Student: The target is a putative pre-16S rRNA nuclease from Ichthyocystis, possibly just one domain of it. What site does the binder cover?

Target: MFMLDLPKINTMIGIDCGLKRTGVCLGNALTKTTSPLTTIRHTDKNRFLDQLDCLIKIWQPQLIVVGCPSSNTRMADHCRSIAVDIEMRCKIKCLIHEEDLSSWEAESYLKQRIKINKNNKFIVDMVSAQIILQSFINEHLG

Starting binder: NEEDEEMIEYILVALEVIEAFMERIVDSLNYNIFMGAKNFLDQLEQMADENPEVKKEVKKQVKKLKKLAKEMEKELKKKIKKKKQ

The predicted pose of the binder on its target:
């Protein structure tokens, strides 16, 4: 794994890639906090990359952290493919953070606990990205 | 107001997601993502504390989850120690 010099990084974007949606959050390496940004629908790959590039131009992150479930090979391949596409199209460093839980894995459990609707679903996606990015920050900054 | 209501909804949904993650994480023995979820919970508490109207609506749920997270962390550490033996 490539080891970053994280004191040089102030702003990060974390993403939790699903097949239909990607939750997106912002990370602050100085305060070691995260905040929600948006959820991007996967209507087509070029639009996804354009929307993400727009966020990159607005927030000027030095790093994208892509959550990758270690126990689900199909989703892991999906996440790795997205990371490659982001690096090539948006010309920004992507790191894979391998963790087992993503928004889509949690969603079925959450349906047993709360009523999920169109609005809550987007919040779930963004919060899942926040948890993943917070895990990265804790492991590498903390 | 509307901004307060949106923040309350975000925090309440986030607390449910954190709890779900922590329950799944204890079974999978992933200490790093558990601590990420716990630190995010601390951030949500701080966010709520800065806004009295938000704090009033979520304080009980935050305290409940912090207590549960403390108990789950002890359980997680115990399970990890057994696996390494």
């Amino acid at each position: 794994m490539f080891m970053l010099d994280l004191p040089k990084i102030n702003t990060m974007i974390g993403i939790d890639c699903g097949l239909k949606r990607t939750g997106v959050c912002l990370g602050n390496a100085l305060t070691k906090t995260t905040s929600p940004l948006t959820t991007i629908r996967h209507t087509d790959k070029n639009r996804f990359l354009d929307q993400l590039d727009c966020l990159i131009k607005i927030w000027q992150p030095q790093l994208i952290v892509v959550g990758c479930p270690s126990s689900n090979t199909r989703m892991a391949d999906h996440c790795r493919s997205i990371a490659v596409d982001i690096e090539m199209r948006c010309k920004i460093k992507c790191l894979i953070h391998e963790e087992d839980l993503s928004s889509w894995e949690a969603e079925s459990y959450l349906k047993q606990r709360i009523k999920i609707n169109k609005n809550n679903k987007f919040i779930v996606d963004m919060v899942s990205a926040q948890i993943i990015l917070q895990s990265f920050i804790n492991e590498h900054l903390g | 107001n509307e901004e307060d209501e949106e923040m309350i909804e975000y925090i309440l949904v986030a607390l449910e997601v954190i709890e779900a993650f922590m329950e799944r994480i204890v079974d999978s023995l992933n200490y790093n993502i558990f601590m990420g979820a716990k630190n995010f919970l601390d951030q949500l508490e701080q966010m709520a504390d800065e806004n009295p109207e938000v704090k009033k609506e979520v304080k009980k749920q935050v305290k409940k989850l912090k207590k549960l997270a403390k108990e789950m962390e002890k359980e997680l550490k115990k399970k990890i120690k057994k696996k390494k033996q």

Tutor: Its first two helices lie across a largely helical surface, where the target's Leu101, Ile123, Val127 and Ile131 offer hydrophobic contacts, bordered by polar Arg113, Gln130 and Gln134. All structures and outcomes here are computed, not measured. Each mutant of the binder is compared with the reference, the best design so far.

Student: What about phenylalanine in place of Ile18 and tyrosine in place of Gly36?

Tutor: This mutant ranks far lower, with no reliable pose. Ile18 only grazes the target's Ile131, and Gly36 its Gln134, Ser135 and Asn138. Either ring may be too bulky.

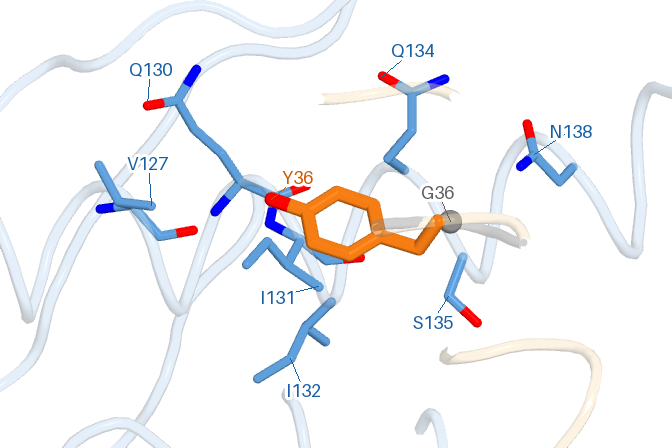
Tyrosine in place of Gly36, overlaid on the reference pose near target Gln134 and Ser135, with old side chains gray, new ones orange and target residues blue. Here and below, any dashes link polar atoms that lie close in one sampled model; the text goes by what most predictions agree on, which may be fewer bonds.

Student: Histidine in place of Val17, with tryptophan in place of Phe21?

Tutor: The pair is predicted to be strongly deleterious, and placement becomes uncertain. Val17 rests on the target's Val124 and Val127, and Phe21 among its Leu101, Ala106 and Ile131. This greasy patch may reject polarity or extra bulk.

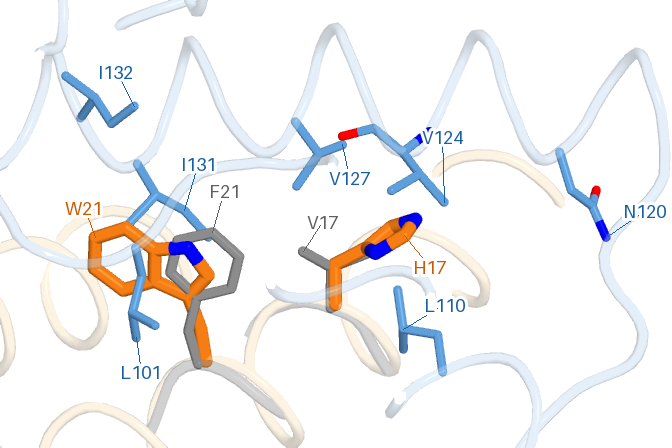
Tryptophan in place of Phe21 and histidine in place of Val17, overlaid on the reference pose near target Leu101 and Val127.

Student: Valine in place of Ile18, and alanine in place of Gly36?

Tutor: That ranks higher and becomes the reference. Val18 still only brushes the target's Ile131, but Ala36 now packs against its Gln134 and Ser135, although binder Met35 loses a backbone hydrogen bond to target Asn138. A methyl plausibly fills a gap and steadies the helix, but neither change is tested alone.

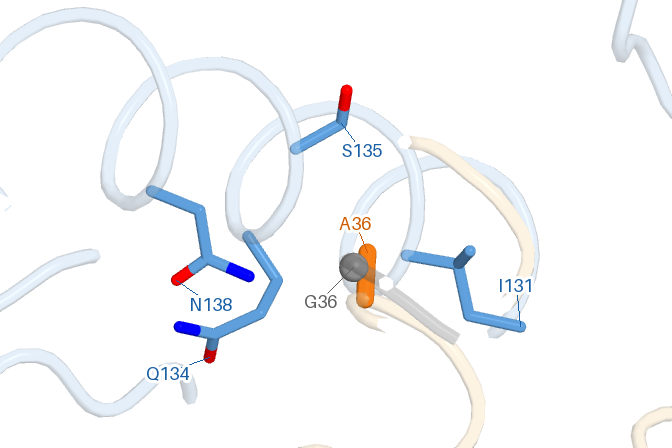
Alanine in place of Gly36, beside target Gln134 and Ser135.

Student: Lysine in place of Ala20, plus tyrosine in place of Asn39?

Tutor: By the score it is far inferior, and no dependable pose emerges. Ala20 touches the target's Leu110, while Asn39 hydrogen-bonds to its Asn138. Lysine may crowd the first contact, or tyrosine disrupt the second.

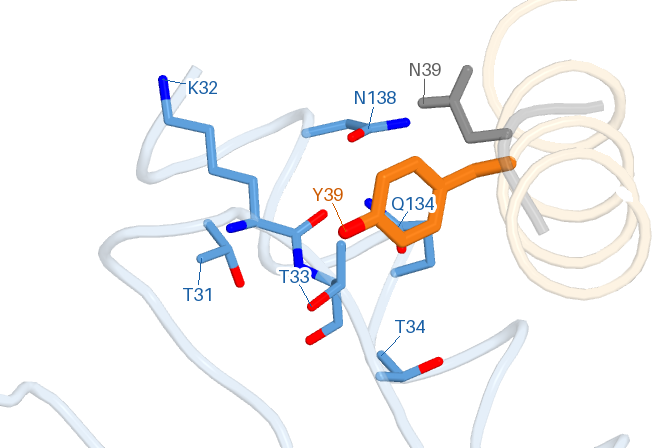
Tyrosine in place of Asn39, overlaid on the reference pose near target Gln134 and Asn138.

Student: And arginine in place of Tyr10, with serine in place of Gln43?

Tutor: It ranks much lower, without a settled pose. Tyr10 covers the target's Pro36, Ile123 and Val127 and hydrogen-bonds to its Gln130. Gln43 bonds to the target's Gln134 and Thr34 backbone. Arginine lacks the ring, and serine probably lacks the reach.

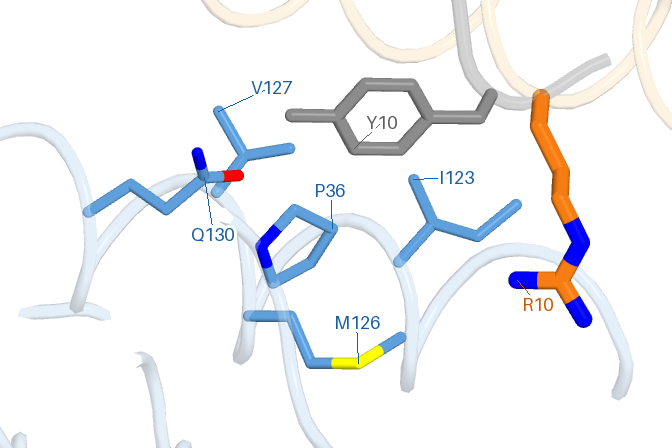
Arginine in place of Tyr10, near target Pro36, Ile123 and Val127.

Student: Suppose serine in place of Gln43 comes with leucine in place of Ala36?

Tutor: That is predicted to be highly deleterious, again with uncertain placement. Leucine may not fit where alanine meets the target's Gln134 and Ser135, though the serine could be responsible instead.

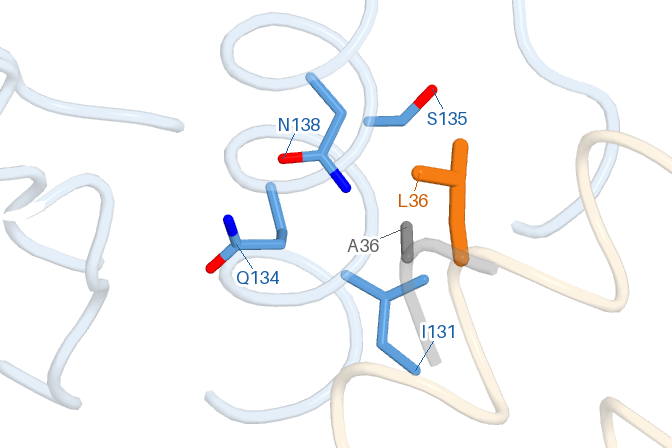
Leucine in place of Ala36, near target Gln134 and Ser135.

Student: How about arginine in place of Asn39 and asparagine in place of Gln43?

Tutor: The pair is predicted to be neutral, so the reference stays. Arg39 trades the hydrogen bond to target Asn138 for bonds to the backbone of target Thr31 and Lys32. Asn43 still touches target Thr33 but loses both of glutamine's hydrogen bonds. Gains may offset losses.

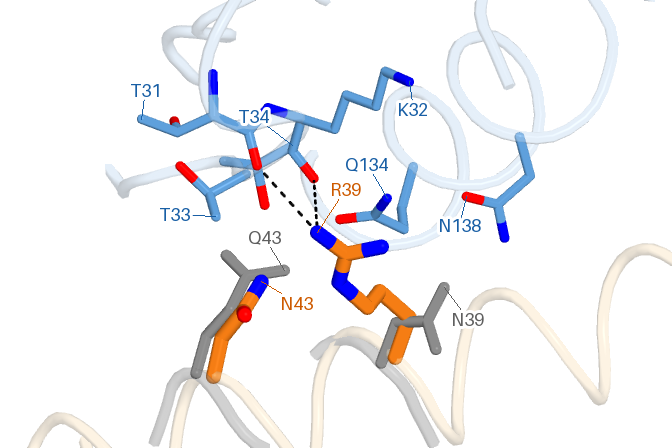
Asparagine in place of Gln43 and arginine in place of Asn39, near target Thr31, Lys32 and Thr33.

Student: Threonine in place of Ile8, with histidine in place of Phe21?

Tutor: This ranks far below the reference. Position 8 makes no lasting target contact either way. His21 hydrogen-bonds to the target's Ser128 but loses its Ala106, suggesting that a polar bond poorly replaces hydrophobic packing here.

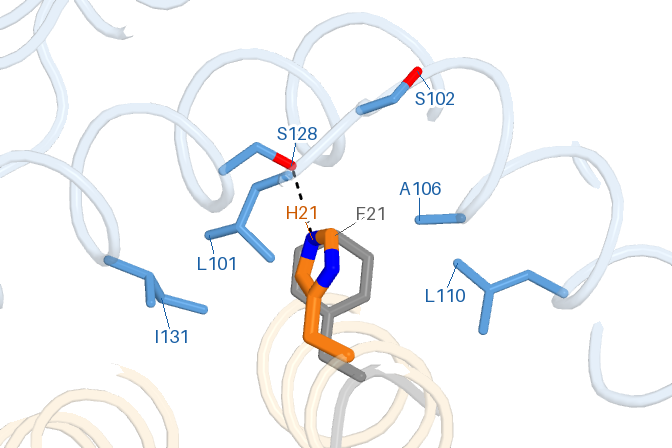
Histidine in place of Phe21, among target Leu101, Ala106 and Ser128.

Student: Lysine in place of Tyr10, and glycine in place of Ala14?

Tutor: The mutant is greatly inferior by the score and has no trustworthy pose. Both original residues lean on the target's Val127. Removing a ring and a methyl probably uncovers it, and glycine may also loosen the helix.

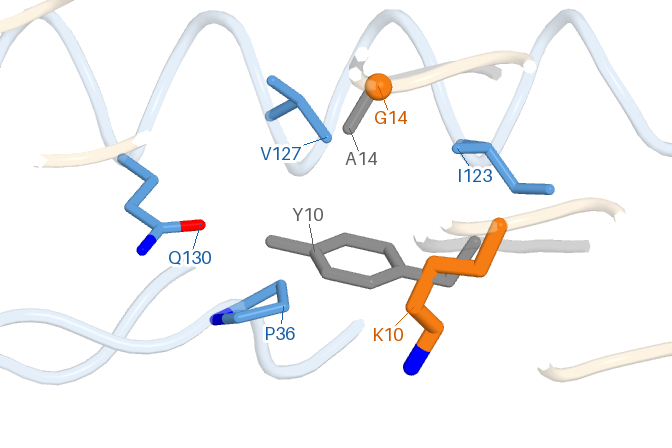
Lysine in place of Tyr10 and glycine in place of Ala14, near target Ile123 and Val127.

Student: What of leucine in place of Arg24, with tyrosine in place of Phe40?

Tutor: It ranks much lower. Yet Leu24 meets the target's Leu101 and Tyr109, where arginine has no steady contact in this reference. Tyr40 keeps phenylalanine's packing on target Val127, Gln130 and Ile131, adding a hydrogen bond to Gln130. These contacts do not explain the drop.

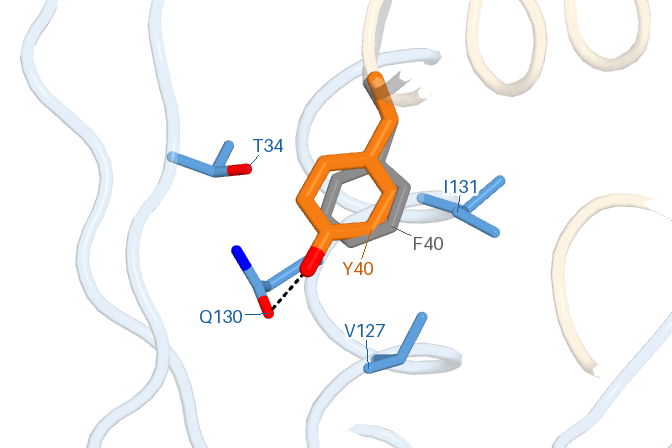
Tyrosine in place of Phe40, beside target Val127, Gln130 and Ile131.

Student: Phenylalanine in place of Val17, plus tyrosine in place of Asn39?

Tutor: They are predicted to be strongly deleterious, leaving the pose unresolved. Val17 nestles among the target's Leu110, Val124 and Val127, perhaps too snugly for a ring. Tyr39, seen in an earlier poor mutant, is also suspect.

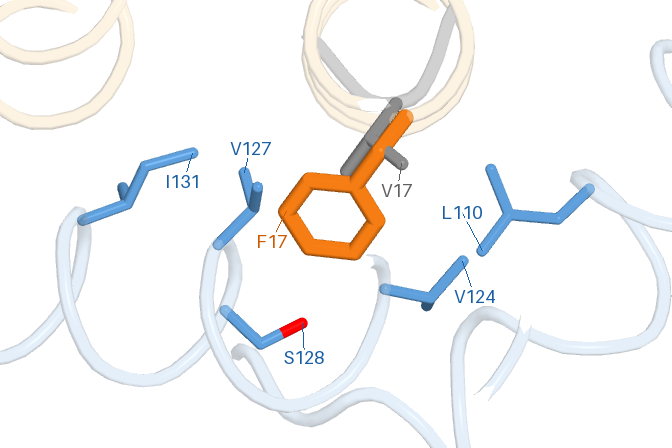
Phenylalanine in place of Val17, overlaid on the reference pose near target Leu110, Val124 and Val127.

Student: Methionine in place of Glu9, and glutamine in place of Ala20?

Tutor: That is inferior by the score. Glu9 packs against the target's Ile123, which Met9 only skims. Gln20 contacts target Tyr109 instead of Leu110, so a longer side chain may not fit alanine's niche.

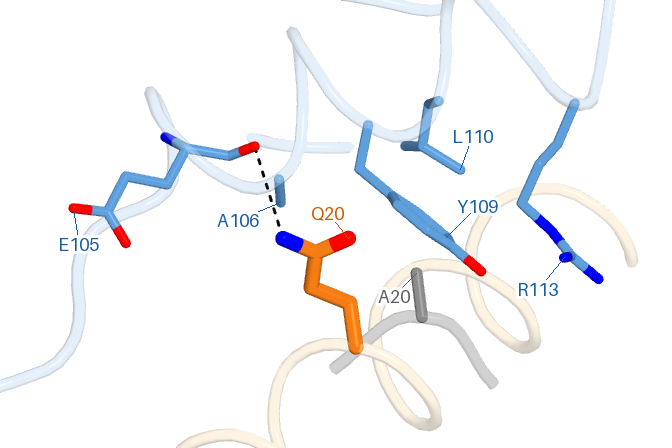
Glutamine in place of Ala20, near target Tyr109 and Leu110.

Student: Lysine in place of Glu9, with glutamate in place of Ala36?

Tutor: The mutant ranks far lower. Lys9 adds a hydrogen bond to the target's Asn119 backbone, and Glu36 one to its Ser135. However, packing on target Gln134 disappears, as does the salt bridge from binder Glu16 to target Arg113. Glutamate's bulk may shift the binder.

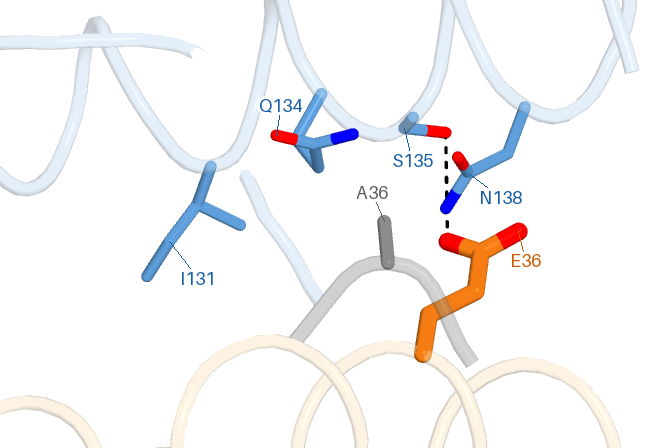
Glutamate in place of Ala36, beside target Gln134 and Ser135.

Student: Isoleucine in place of Tyr10, and glutamate in place of Asn30?

Tutor: By the score this is much inferior, with no convincing pose. Isoleucine may not span the target's Pro36, Ile123 and Val127 as tyrosine does. Asn30, in a binder loop, hydrogen-bonds to target Glu99, which could repel a glutamate.

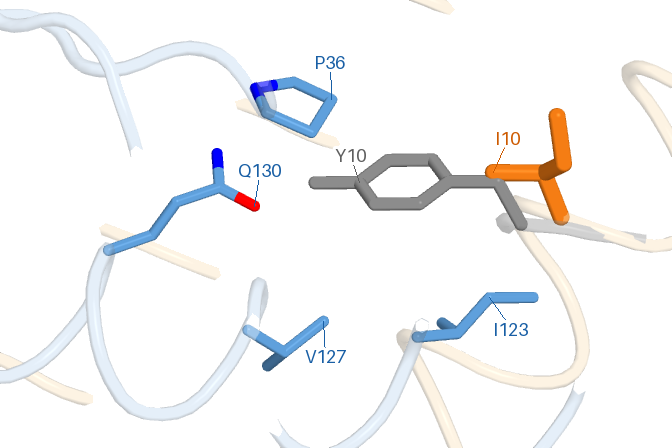
Isoleucine in place of Tyr10, overlaid on the reference pose near target Pro36, Ile123 and Val127.

Student: Tyrosine in place of Glu9, with valine in place of Phe40?

Tutor: This is predicted to be beneficial and becomes the reference. Tyr9 extends its contact from target Ile123 to Asn119 and Asn120. Val40 gives up target Val127 but keeps Gln130 and Ile131. Binder Ala36 now reaches target Ile131, and binder Gln43 replaces Tyr10 in hydrogen-bonding to target Gln130. The smaller valine may let the second helix settle closer, though either change could drive the gain.

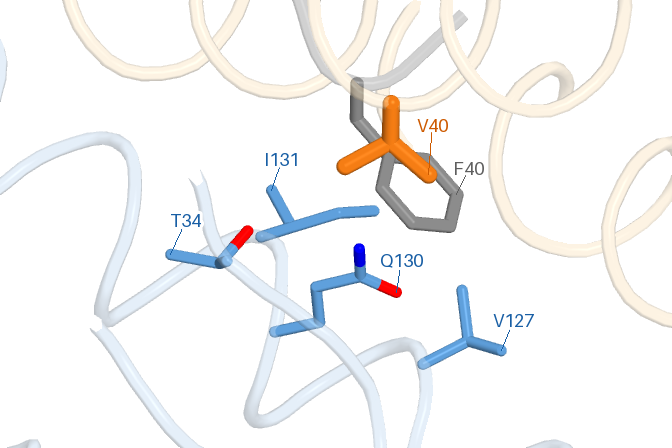
Valine in place of Phe40, near target Gln130 and Ile131.

Student: Tyrosine in place of Phe21, and lysine in place of Asn30?

Tutor: It ranks lower. Lys30 forms a salt bridge with the target's Asp100, where asparagine hardly touches. Tyr21 hydrogen-bonds to target Ser128 but loses Leu101. As with histidine, a polar group seems to compromise packing here.

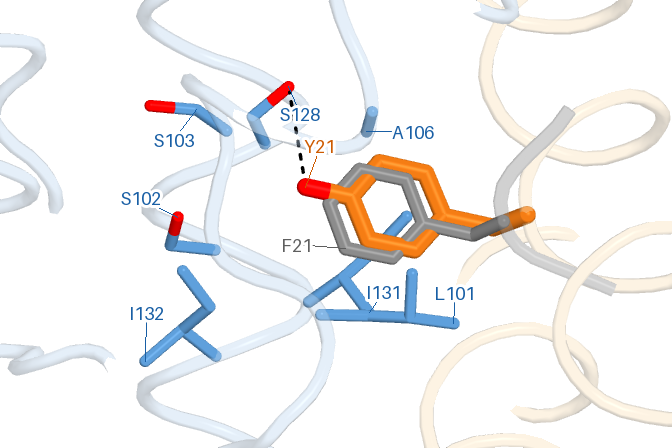
Tyrosine in place of Phe21, among target Leu101, Ala106 and Ser128.

Student: Alanine in place of Glu16, with lysine in place of Leu68?

Tutor: The ranking is essentially unchanged, and the reference stays. Ala16 loses the salt bridge to target Arg113, as does binder Glu19, while position 68 has no steady target contact. Those bridges appear dispensable.

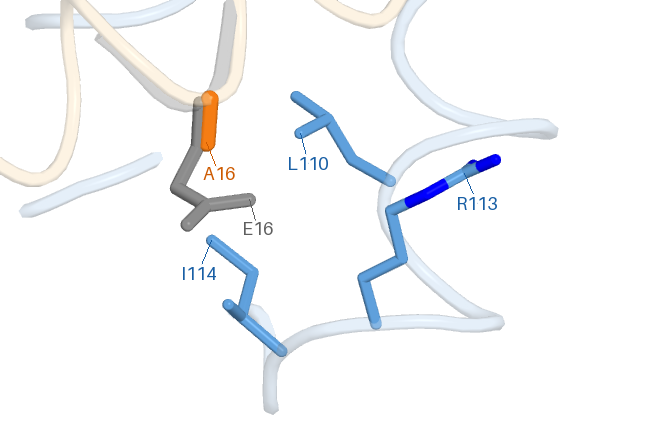
Alanine in place of Glu16, near target Arg113 and Ile114.

Student: Which design is best overall?

Tutor: The one carrying Tyr9, Val18, Ala36 and Val40. It ranks far above the start, with a confidently predicted interface.

Final binder: NEEDEEMIYYILVALEVVEAFMERIVDSLNYNIFMAAKNVLDQLEQMADENPEVKKEVKKQVKKLKKLAKEMEKELKKKIKKKKQ

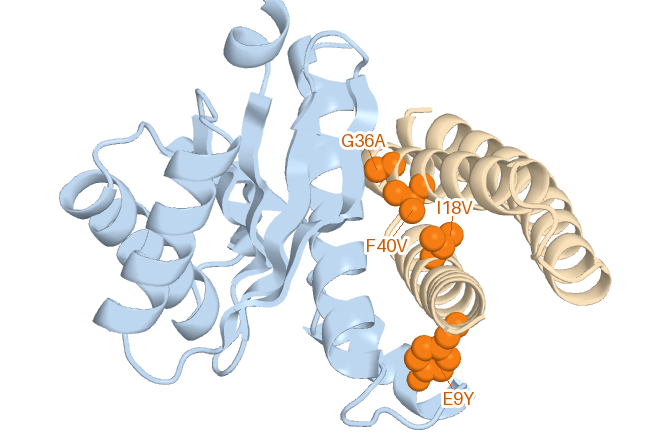
The final complex, with the target pale blue, the binder pale orange and side chains differing from the start as orange spheres.

Student: So what does this target want?

Tutor: The predictions favor closely fitted hydrophobic packing, although paired changes leave individual preferences as inferences. On the binder's first helix, they favor tyrosines at 9 and 10 over target Ile123, small Ala14 and Val17 against target Val127, Ala20 by target Leu110, and Phe21 between target Leu101 and Ile131. On the second, they favor compact Ala36 and Val40 against target Ile131, with polar side chains at 39 and 43 hydrogen-bonding along the edge. They disfavor bulk at binder positions 17, 20 and 36, polar rings at 21, and loss of the ring at 10. Extra hydrogen bonds or salt bridges do not appear to repay lost packing.